The target is the SUF system NifU family Fe-S cluster assembly protein from Pseudomonadota.

Target sequence: MSELRELYQEMILDHGRHPRNFGVLPHANYHKEGFNPLCGDKISLYLCEKAGVVEDVGFDGCGCAISMASASLMTEAIKGKTTQEAARLFTDFHVLVTGLPVEDMTRLGKLVVFSGVAAYPVRVKCAILAWHVLQALLKNDAATVSTE

Starting minibinder: DRVIDAARRFGRDVFRRFGIDNFTMRGYRHNNVYLFDFFPDGDRSRLVKSREREANRLARRAFRDLPDYNVNASFDRDYRGDPYLTLVVARKR

The two are predicted to dock like this:
Amino acid sequence: MSELRELYQEMILDHGRHPRNFGVLPHANYHKEGFNPLCGDKISLYLCEKAGVVEDVGFDGCGCAISMASASLMTEAIKGKTTQEAARLFTDFHVLVTGLPVEDMTRLGKLVVFSGVAAYPVRVKCAILAWHVLQALLKNDAATVSTE
Amino acid sequence: DRVIDAARRFGRDVFRRFGIDNFTMRGYRHNNVYLFDFFPDGDRSRLVKSREREANRLARRAFRDLPDYNVNASFDRDYRGDPYLTLVVARKR
Repeated sequence: MSELRELYQEMILDHGRHPRNFGVLPHANYHKEGFNPLCGDKISLYLCEKAGVVEDVGFDGCGCAISMASASLMTEAIKGKTTQEAARLFTDFHVLVTGLPVEDMTRLGKLVVFSGVAAYPVRVKCAILAWHVLQALLKNDAATVSTE
Repeated sequence: DRVIDAARRFGRDVFRRFGIDNFTMRGYRHNNVYLFDFFPDGDRSRLVKSREREANRLARRAFRDLPDYNVNASFDRDYRGDPYLTLVVARKR
């Protein structure tokens, strides 16, 4: 194979059309919604977190292919990870989509398909919505623990 | 292309270890990042997360002559739930 395909489009379309971990998670101990007022995207995230580990995750929502694909790939990437690993992944993903250099791109796995989105500010907001919902869930868990 | 050749060797090494003779490799690139998907023919039941450490050792071996690159291997699932092998390759900063 002498030519490689564009990294971006085929995988985003797949995950946008066939989102993984899609649906309400009946055993979720945390749930939060996020909304992008610019394009109307809505993401609900359901998390089963125990002892600092994301044991299971689901999401529901509607929106553009980029927001759906980002949520789909995020849920695949954080499932089974510690909350610290998930937070680090968010940090690296935020760097990626804002066009700044990521130290080791391979730690993003398939999330590297978003490497071109920084050139389009509206698409950046679509790509990061699910991750902000995740961050809010992780903060609420940490805040609840620290006030008790 | 040396990255493509190393990726193909990696796919062969992993699948020989897993008793799989044939696979299709699909490659993607953007800037300094490559992504390769490997779709094995036959029984895919051994492509499980607990074997990712083994796949990563084989990835580092296949790329030992390309020290400017980081590699990361994982087993992912398509929309039907069928497992396949992924390799991400990126130039070191």

All structures and binding effects here are predicted by computation, not measured at the bench.

The first mutant changes the binder's asparagine 70 to threonine and arginine 93 to glutamate, and it ranks worse than the starting design. On strand 3, Thr70 keeps the hydrogen bond to target Asp104 but loses the packing against it. Arg93 lies against target Pro101 and Glu103, whereas Glu93 only grazes target Val102. An acid may be unwelcome beside Glu103, though either mutation could be responsible.

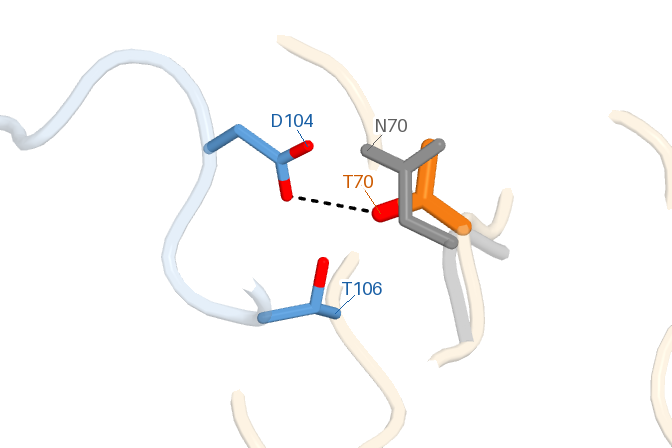
Asparagine 70 to threonine near target Asp104 and Thr106, with the old side chain gray, the new one orange and target residues blue. Each close-up shows one of several predicted models, with close polar atoms joined by dashes; the discussion ignores those that don't recur across predictions.

Predicted affinity falls sharply with arginine 29 to glutamate, aspartate 37 to glycine and tyrosine 79 to aspartate. The binder loses a backbone hydrogen bond from position 29 to target Arg5 and a salt bridge from position 37 to target Lys110. Its loop residue Asp79 still meets target His18, but brings a negative charge close to target Asp14. Lost bonds and repulsion may both contribute.

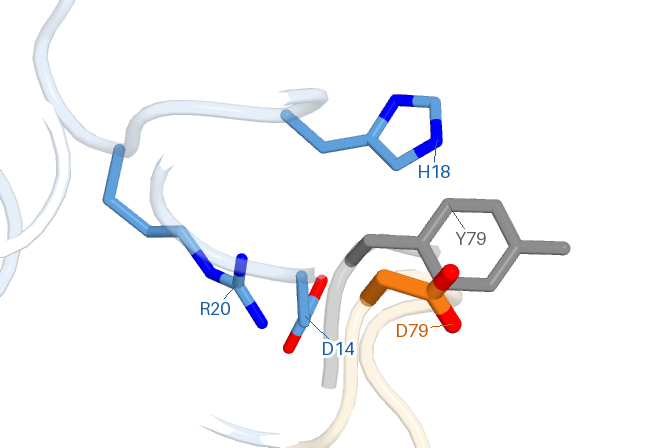
Tyrosine 79 to aspartate, with target Asp14, His18 and Arg20.

Combining leucine 35 to phenylalanine, tyrosine 79 to tryptophan and tyrosine 84 to isoleucine is strongly disfavored by the calculation. On strand 2, Phe35 trades target Met11 for Gly109 and Val112, while Trp79 no longer rests on target His18. On strand 4, Ile84 lacks the tyrosine hydroxyl and gives up both the hydrogen bond and the packing with target Lys110. The new hydrophobic contacts apparently fail to cover these losses.

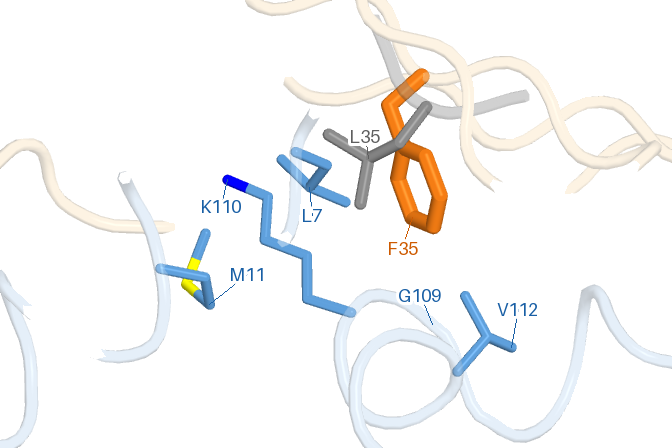
Leucine 35 to phenylalanine among target Leu7, Met11, Gly109, Lys110 and Val112.

With arginine 26 to glutamate and tyrosine 28 to methionine, both on strand 1, the design ranks far worse. Glu26 turns a like-charge pairing with target Arg5 into a salt bridge, but sacrifices the bridge to target Glu10. Met28 keeps target Arg5 and Leu7 while losing Met11 and the hydrogen bond to Glu10. Fixing one charge mismatch seems to be worth less than what the pair gives up.

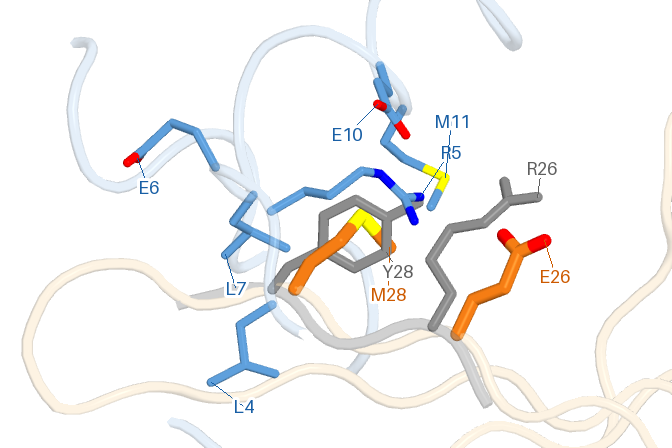
Arginine 26 to glutamate and tyrosine 28 to methionine, facing target Arg5, Leu7, Glu10 and Met11.

Next come arginine 26 to phenylalanine, tyrosine 79 to tryptophan and arginine 93 to lysine, and predicted binding is greatly reduced. The original residues reach separate target patches around Glu10, His18 and Glu103, and phenylalanine cannot replace the salt bridge to Glu10. The mutant has no reliable modelled placement, so its new contacts are unknown.

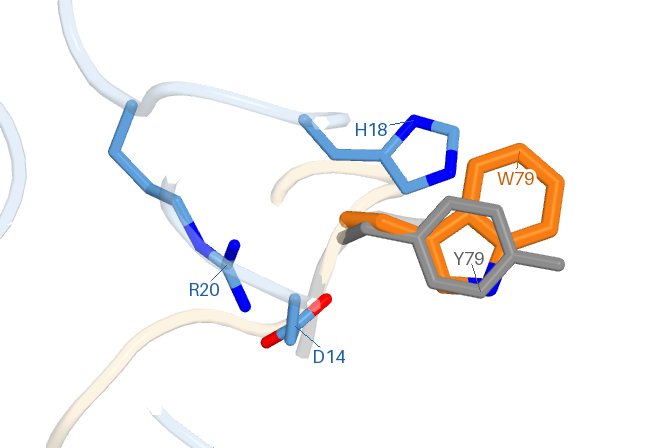
Tyrosine 79 to tryptophan, shown with target Asp14, His18 and Arg20.

Changing phenylalanine 36 to asparagine and aspartate 78 to glutamate ranks far worse. The original side chains only brush target Leu4 and Arg20, respectively, and the mutant cannot be positioned with confidence. Such light contacts do not explain the drop. Possibly the binder's sheet needs an aromatic residue at 36.

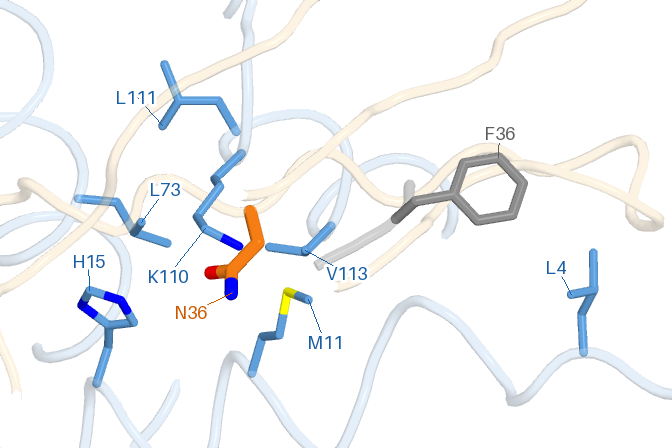
Phenylalanine 36 to asparagine, overlaid on the earlier design's pose, with target residues including Leu4, Met11 and Lys110.

Predicted affinity rises with valine 3 to isoleucine, aspartate 21 to glutamate and methionine 25 to valine, and this mutant becomes the baseline. None of these positions has a steady target contact beforehand. Now Val25 on strand 1 sits against target Met1, as do the binder's Ile4, Arg8 and Phe36, although its Tyr28 stops packing against target Glu10. Valine suits a strand and may help seat the target's N-terminus, but the gain belongs to all three mutations as a set.

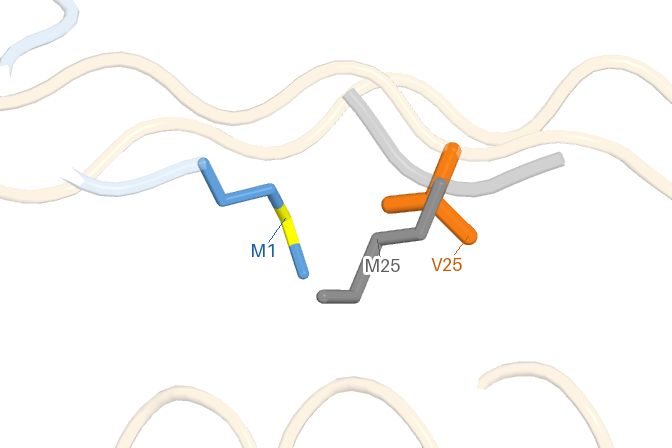
Methionine 25 to valine beside target Met1.

Glycine 27 to alanine with aspartate 37 to leucine leaves predicted binding essentially unchanged. Position 27 makes only glancing contacts either way. Leu37 loses the salt bridge to target Lys110, but the binder's Asp76 forms one instead, which may compensate. Neither mutation is kept.

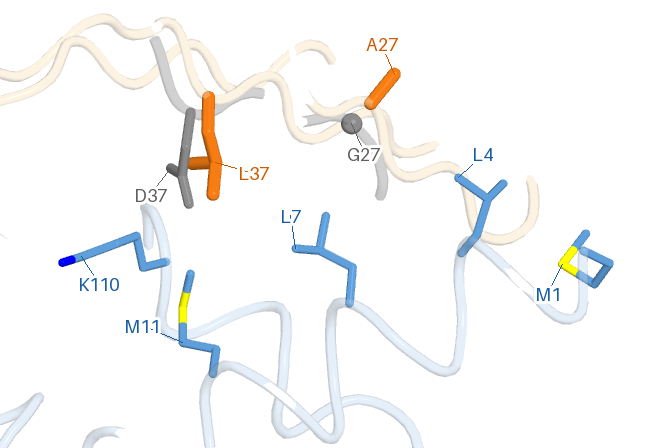
Glycine 27 to alanine and aspartate 37 to leucine, with target Met1, Leu4, Leu7, Met11 and Lys110.

On its own, asparagine 31 to lysine ranks about level with the baseline and is not carried forward. Neither side chain at this loop position holds a steady contact with the target.

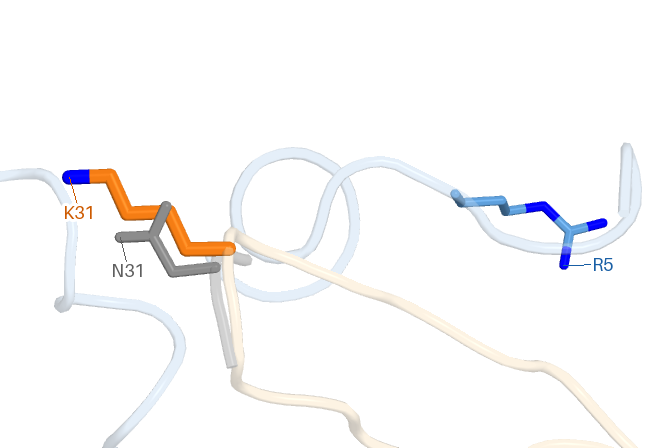
Asparagine 31 to lysine, with target Arg5.

The opposite charge, asparagine 31 to aspartate, is neither favored nor disfavored by the calculation, so Asn31 stays. Asp31 also finds no lasting partner, which suggests that charge here matters little to the interface.

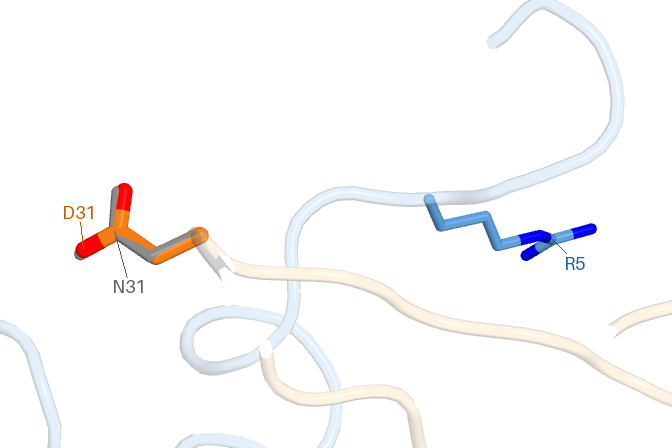
Asparagine 31 to aspartate, with target Arg5.

Mutating valine 88 to glutamine makes predicted affinity fall steeply. Val88 on strand 4 fits against target Thr106, Gly109 and Val112, and no trustworthy complex emerges with glutamine. A longer, polar side chain probably cannot be accommodated in this close, largely nonpolar contact.

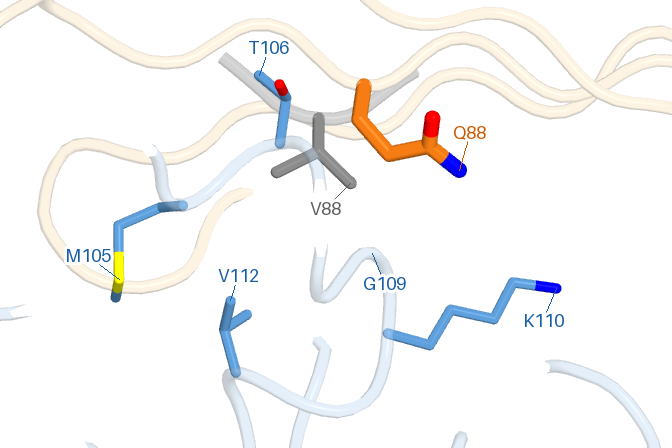
Valine 88 to glutamine, with target Thr106, Gly109 and Val112 and their neighbors.

The mutant carrying asparagine 72 to tyrosine and valine 89 to histidine ranks far worse. Tyr72 keeps target Thr106 and adds Gly109, while His89 loses valine's faint contact with Thr106. These contacts leave the penalty unexplained, though crowding at 72 or a disturbed strand 4 is plausible.

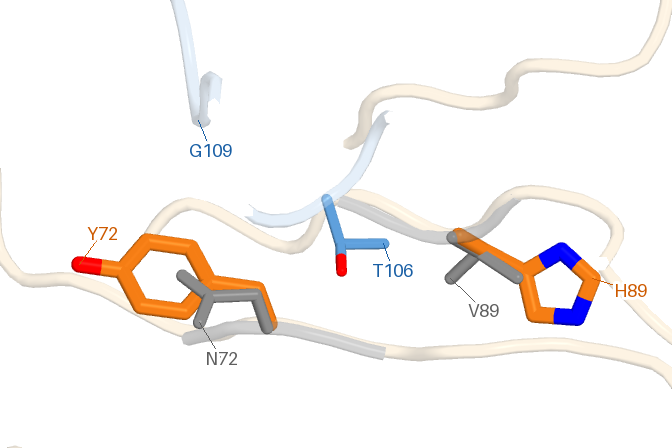
Asparagine 72 to tyrosine and valine 89 to histidine near target Thr106 and Gly109.

Threonine 86 to phenylalanine is heavily disfavored by the calculation. The ring retains threonine's contact with target Lys110 and adds Gly109, yet the binder's Ile4, Arg8 and Val25 all let go of target Met1. Extra bulk on strand 4 may alter the fit elsewhere, so a local gain in contact can mislead.

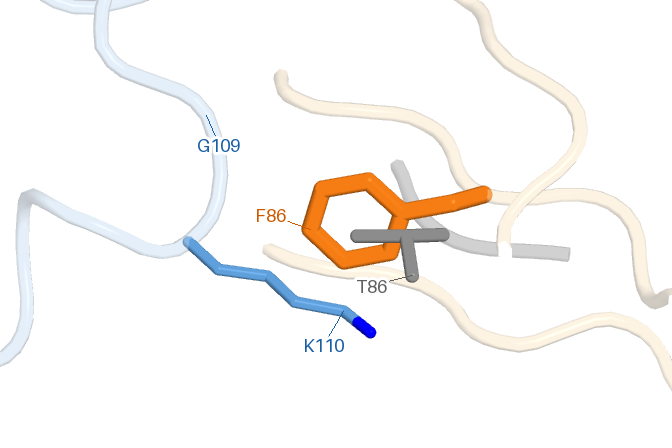
Threonine 86 to phenylalanine against target Gly109 and Lys110.

With serine 74 to threonine and arginine 77 to histidine, both on strand 3, predicted binding is improved, and both join the baseline. Position 74 has no steady target contact before or after. His77 preserves the backbone hydrogen bond to target Arg20 and adds hydrogen bonding and packing with target Glu76. The binder's Asn72 also regains a hydrogen bond to the backbone of target Thr106. The compact, polar histidine ring plausibly suits this site, although Thr74 could help by stabilizing the strand.

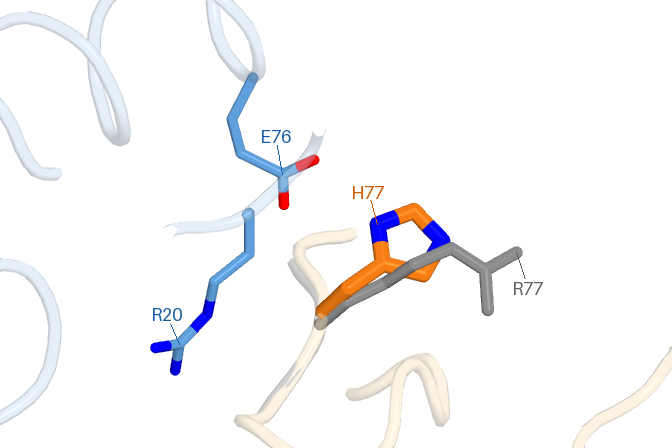
Arginine 77 to histidine, with target Arg20 and Glu76.

Arginine 29 to glycine, phenylalanine 36 to glutamate and valine 71 to threonine together rank far worse. Arg29 lies against target Leu4 and pairs with the backbone of target Arg5, while the other two scarcely reach the target. The mutant's binding mode is too uncertain to read. A flexible glycine and two more polar side chains may unsettle the sheet.

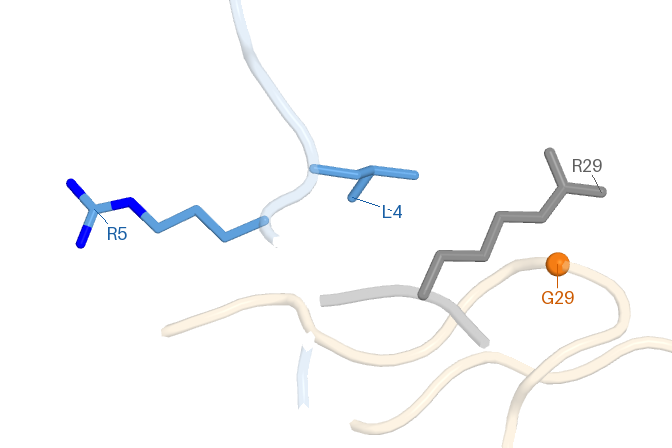
Arginine 29 to glycine, overlaid on the earlier design's pose, with target Leu4 and Arg5.

Predicted binding is reduced by tyrosine 28 to serine plus aspartate 37 to glutamate. Tyr28 spans target Arg5, Leu7 and Met11, whereas the small Ser28 meets Leu4 and Leu7. Glu37 keeps its charge but misses target Lys110, which pairs with the binder's Asp76 instead. The binder shifts and His77 loses target Glu76, so the cost may extend beyond the mutated sites.

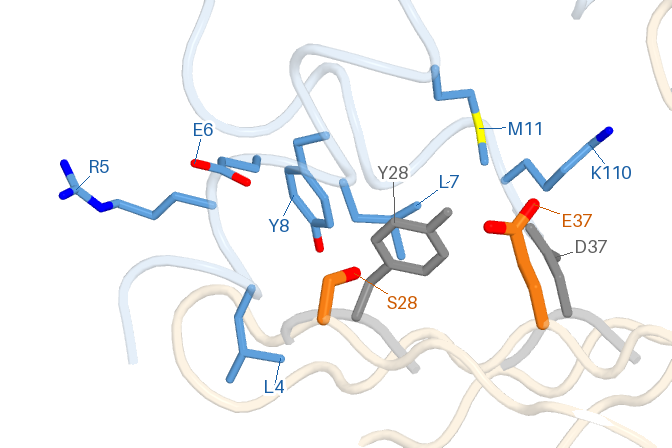
Tyrosine 28 to serine and aspartate 37 to glutamate, with target Leu4, Arg5, Leu7, Met11 and Lys110.

The calculation strongly disfavors leucine 35 to phenylalanine, aspartate 37 to glutamate and tyrosine 84 to lysine. Phe35 again adds target Gly109 and Val112, and this time Glu37 holds the salt bridge to target Lys110. Lys84, however, replaces tyrosine's hydrogen bond and packing with a positive charge next to that same lysine. Repulsion is a likely contributor, though it is not tested alone.

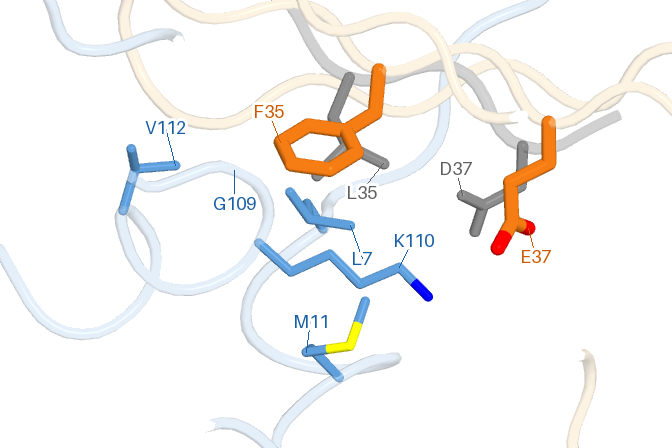
Leucine 35 to phenylalanine and aspartate 37 to glutamate, with target Leu7, Met11, Gly109, Lys110 and Val112.

Phenylalanine 36 to tyrosine ranks better and is kept. Where Phe36 only skims target Leu4, Tyr36 settles against target Met1. The binder's Tyr28 also picks up target Glu3, and its Asp78 gains a backbone hydrogen bond to target Arg20. Unlike asparagine and glutamate, tyrosine preserves the ring, which may support the sheet while offering methionine a packing surface. No hydrogen bond from the new hydroxyl to the target appears.

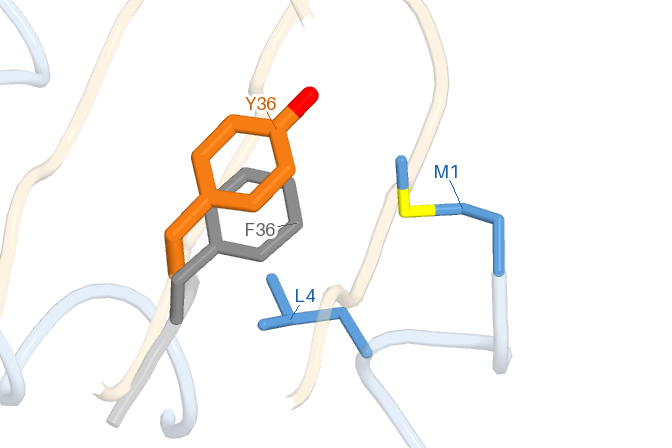
Phenylalanine 36 to tyrosine, with target Met1 and Leu4.

This last mutant is the best overall and ranks far better than the start. It carries valine 3 to isoleucine, aspartate 21 to glutamate, methionine 25 to valine, phenylalanine 36 to tyrosine, serine 74 to threonine and arginine 77 to histidine, and its interface is predicted with confidence.

Final sequence: DRIIDAARRFGRDVFRRFGIENFTVRGYRHNNVYLYDFFPDGDRSRLVKSREREANRLARRAFRDLPDYNVNATFDHDYRGDPYLTLVVARKR

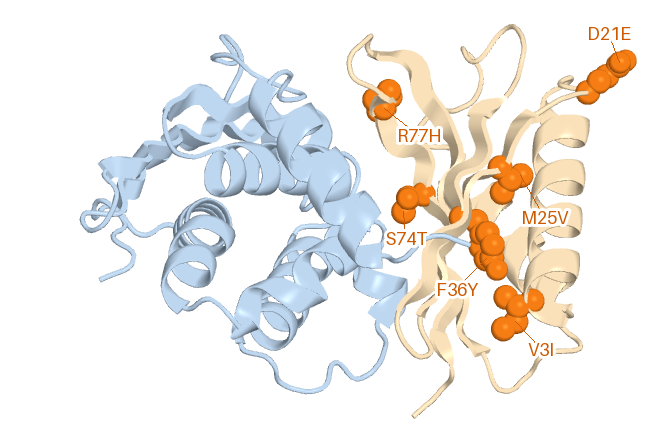
The final complex, with the target pale blue, the binder pale orange and side chains that differ from the start as orange spheres.

For this target, the predictions favor a binder sheet whose first strand pairs with the target's N-terminal backbone. On the binder, they favor tyrosines at 28 and 36 to pack along that segment, Arg26 opposite target Glu10, and Leu35 against target Leu7. Target Lys110 is best met by the binder's hydrogen-bonding Tyr84, a small Thr86 and a nearby acid, usually Asp37, with a compact, nonpolar Val88 alongside. Around the edges, the preferred design sets His77 at target Arg20 and Glu76, Tyr79 at target His18, Asn70 and Asn72 at target Asp104 and Thr106, and Arg93 at target Glu103.

Single mutations give the clearest predicted warnings: avoid a bulky ring at binder position 86 and a long polar side chain at 88, while 31 tolerates either charge. Combined mutations argue, less directly, against removing the rings at 28 and 36, enlarging 35 or 79, and placing like charges beside target Asp14, Glu103 or Lys110.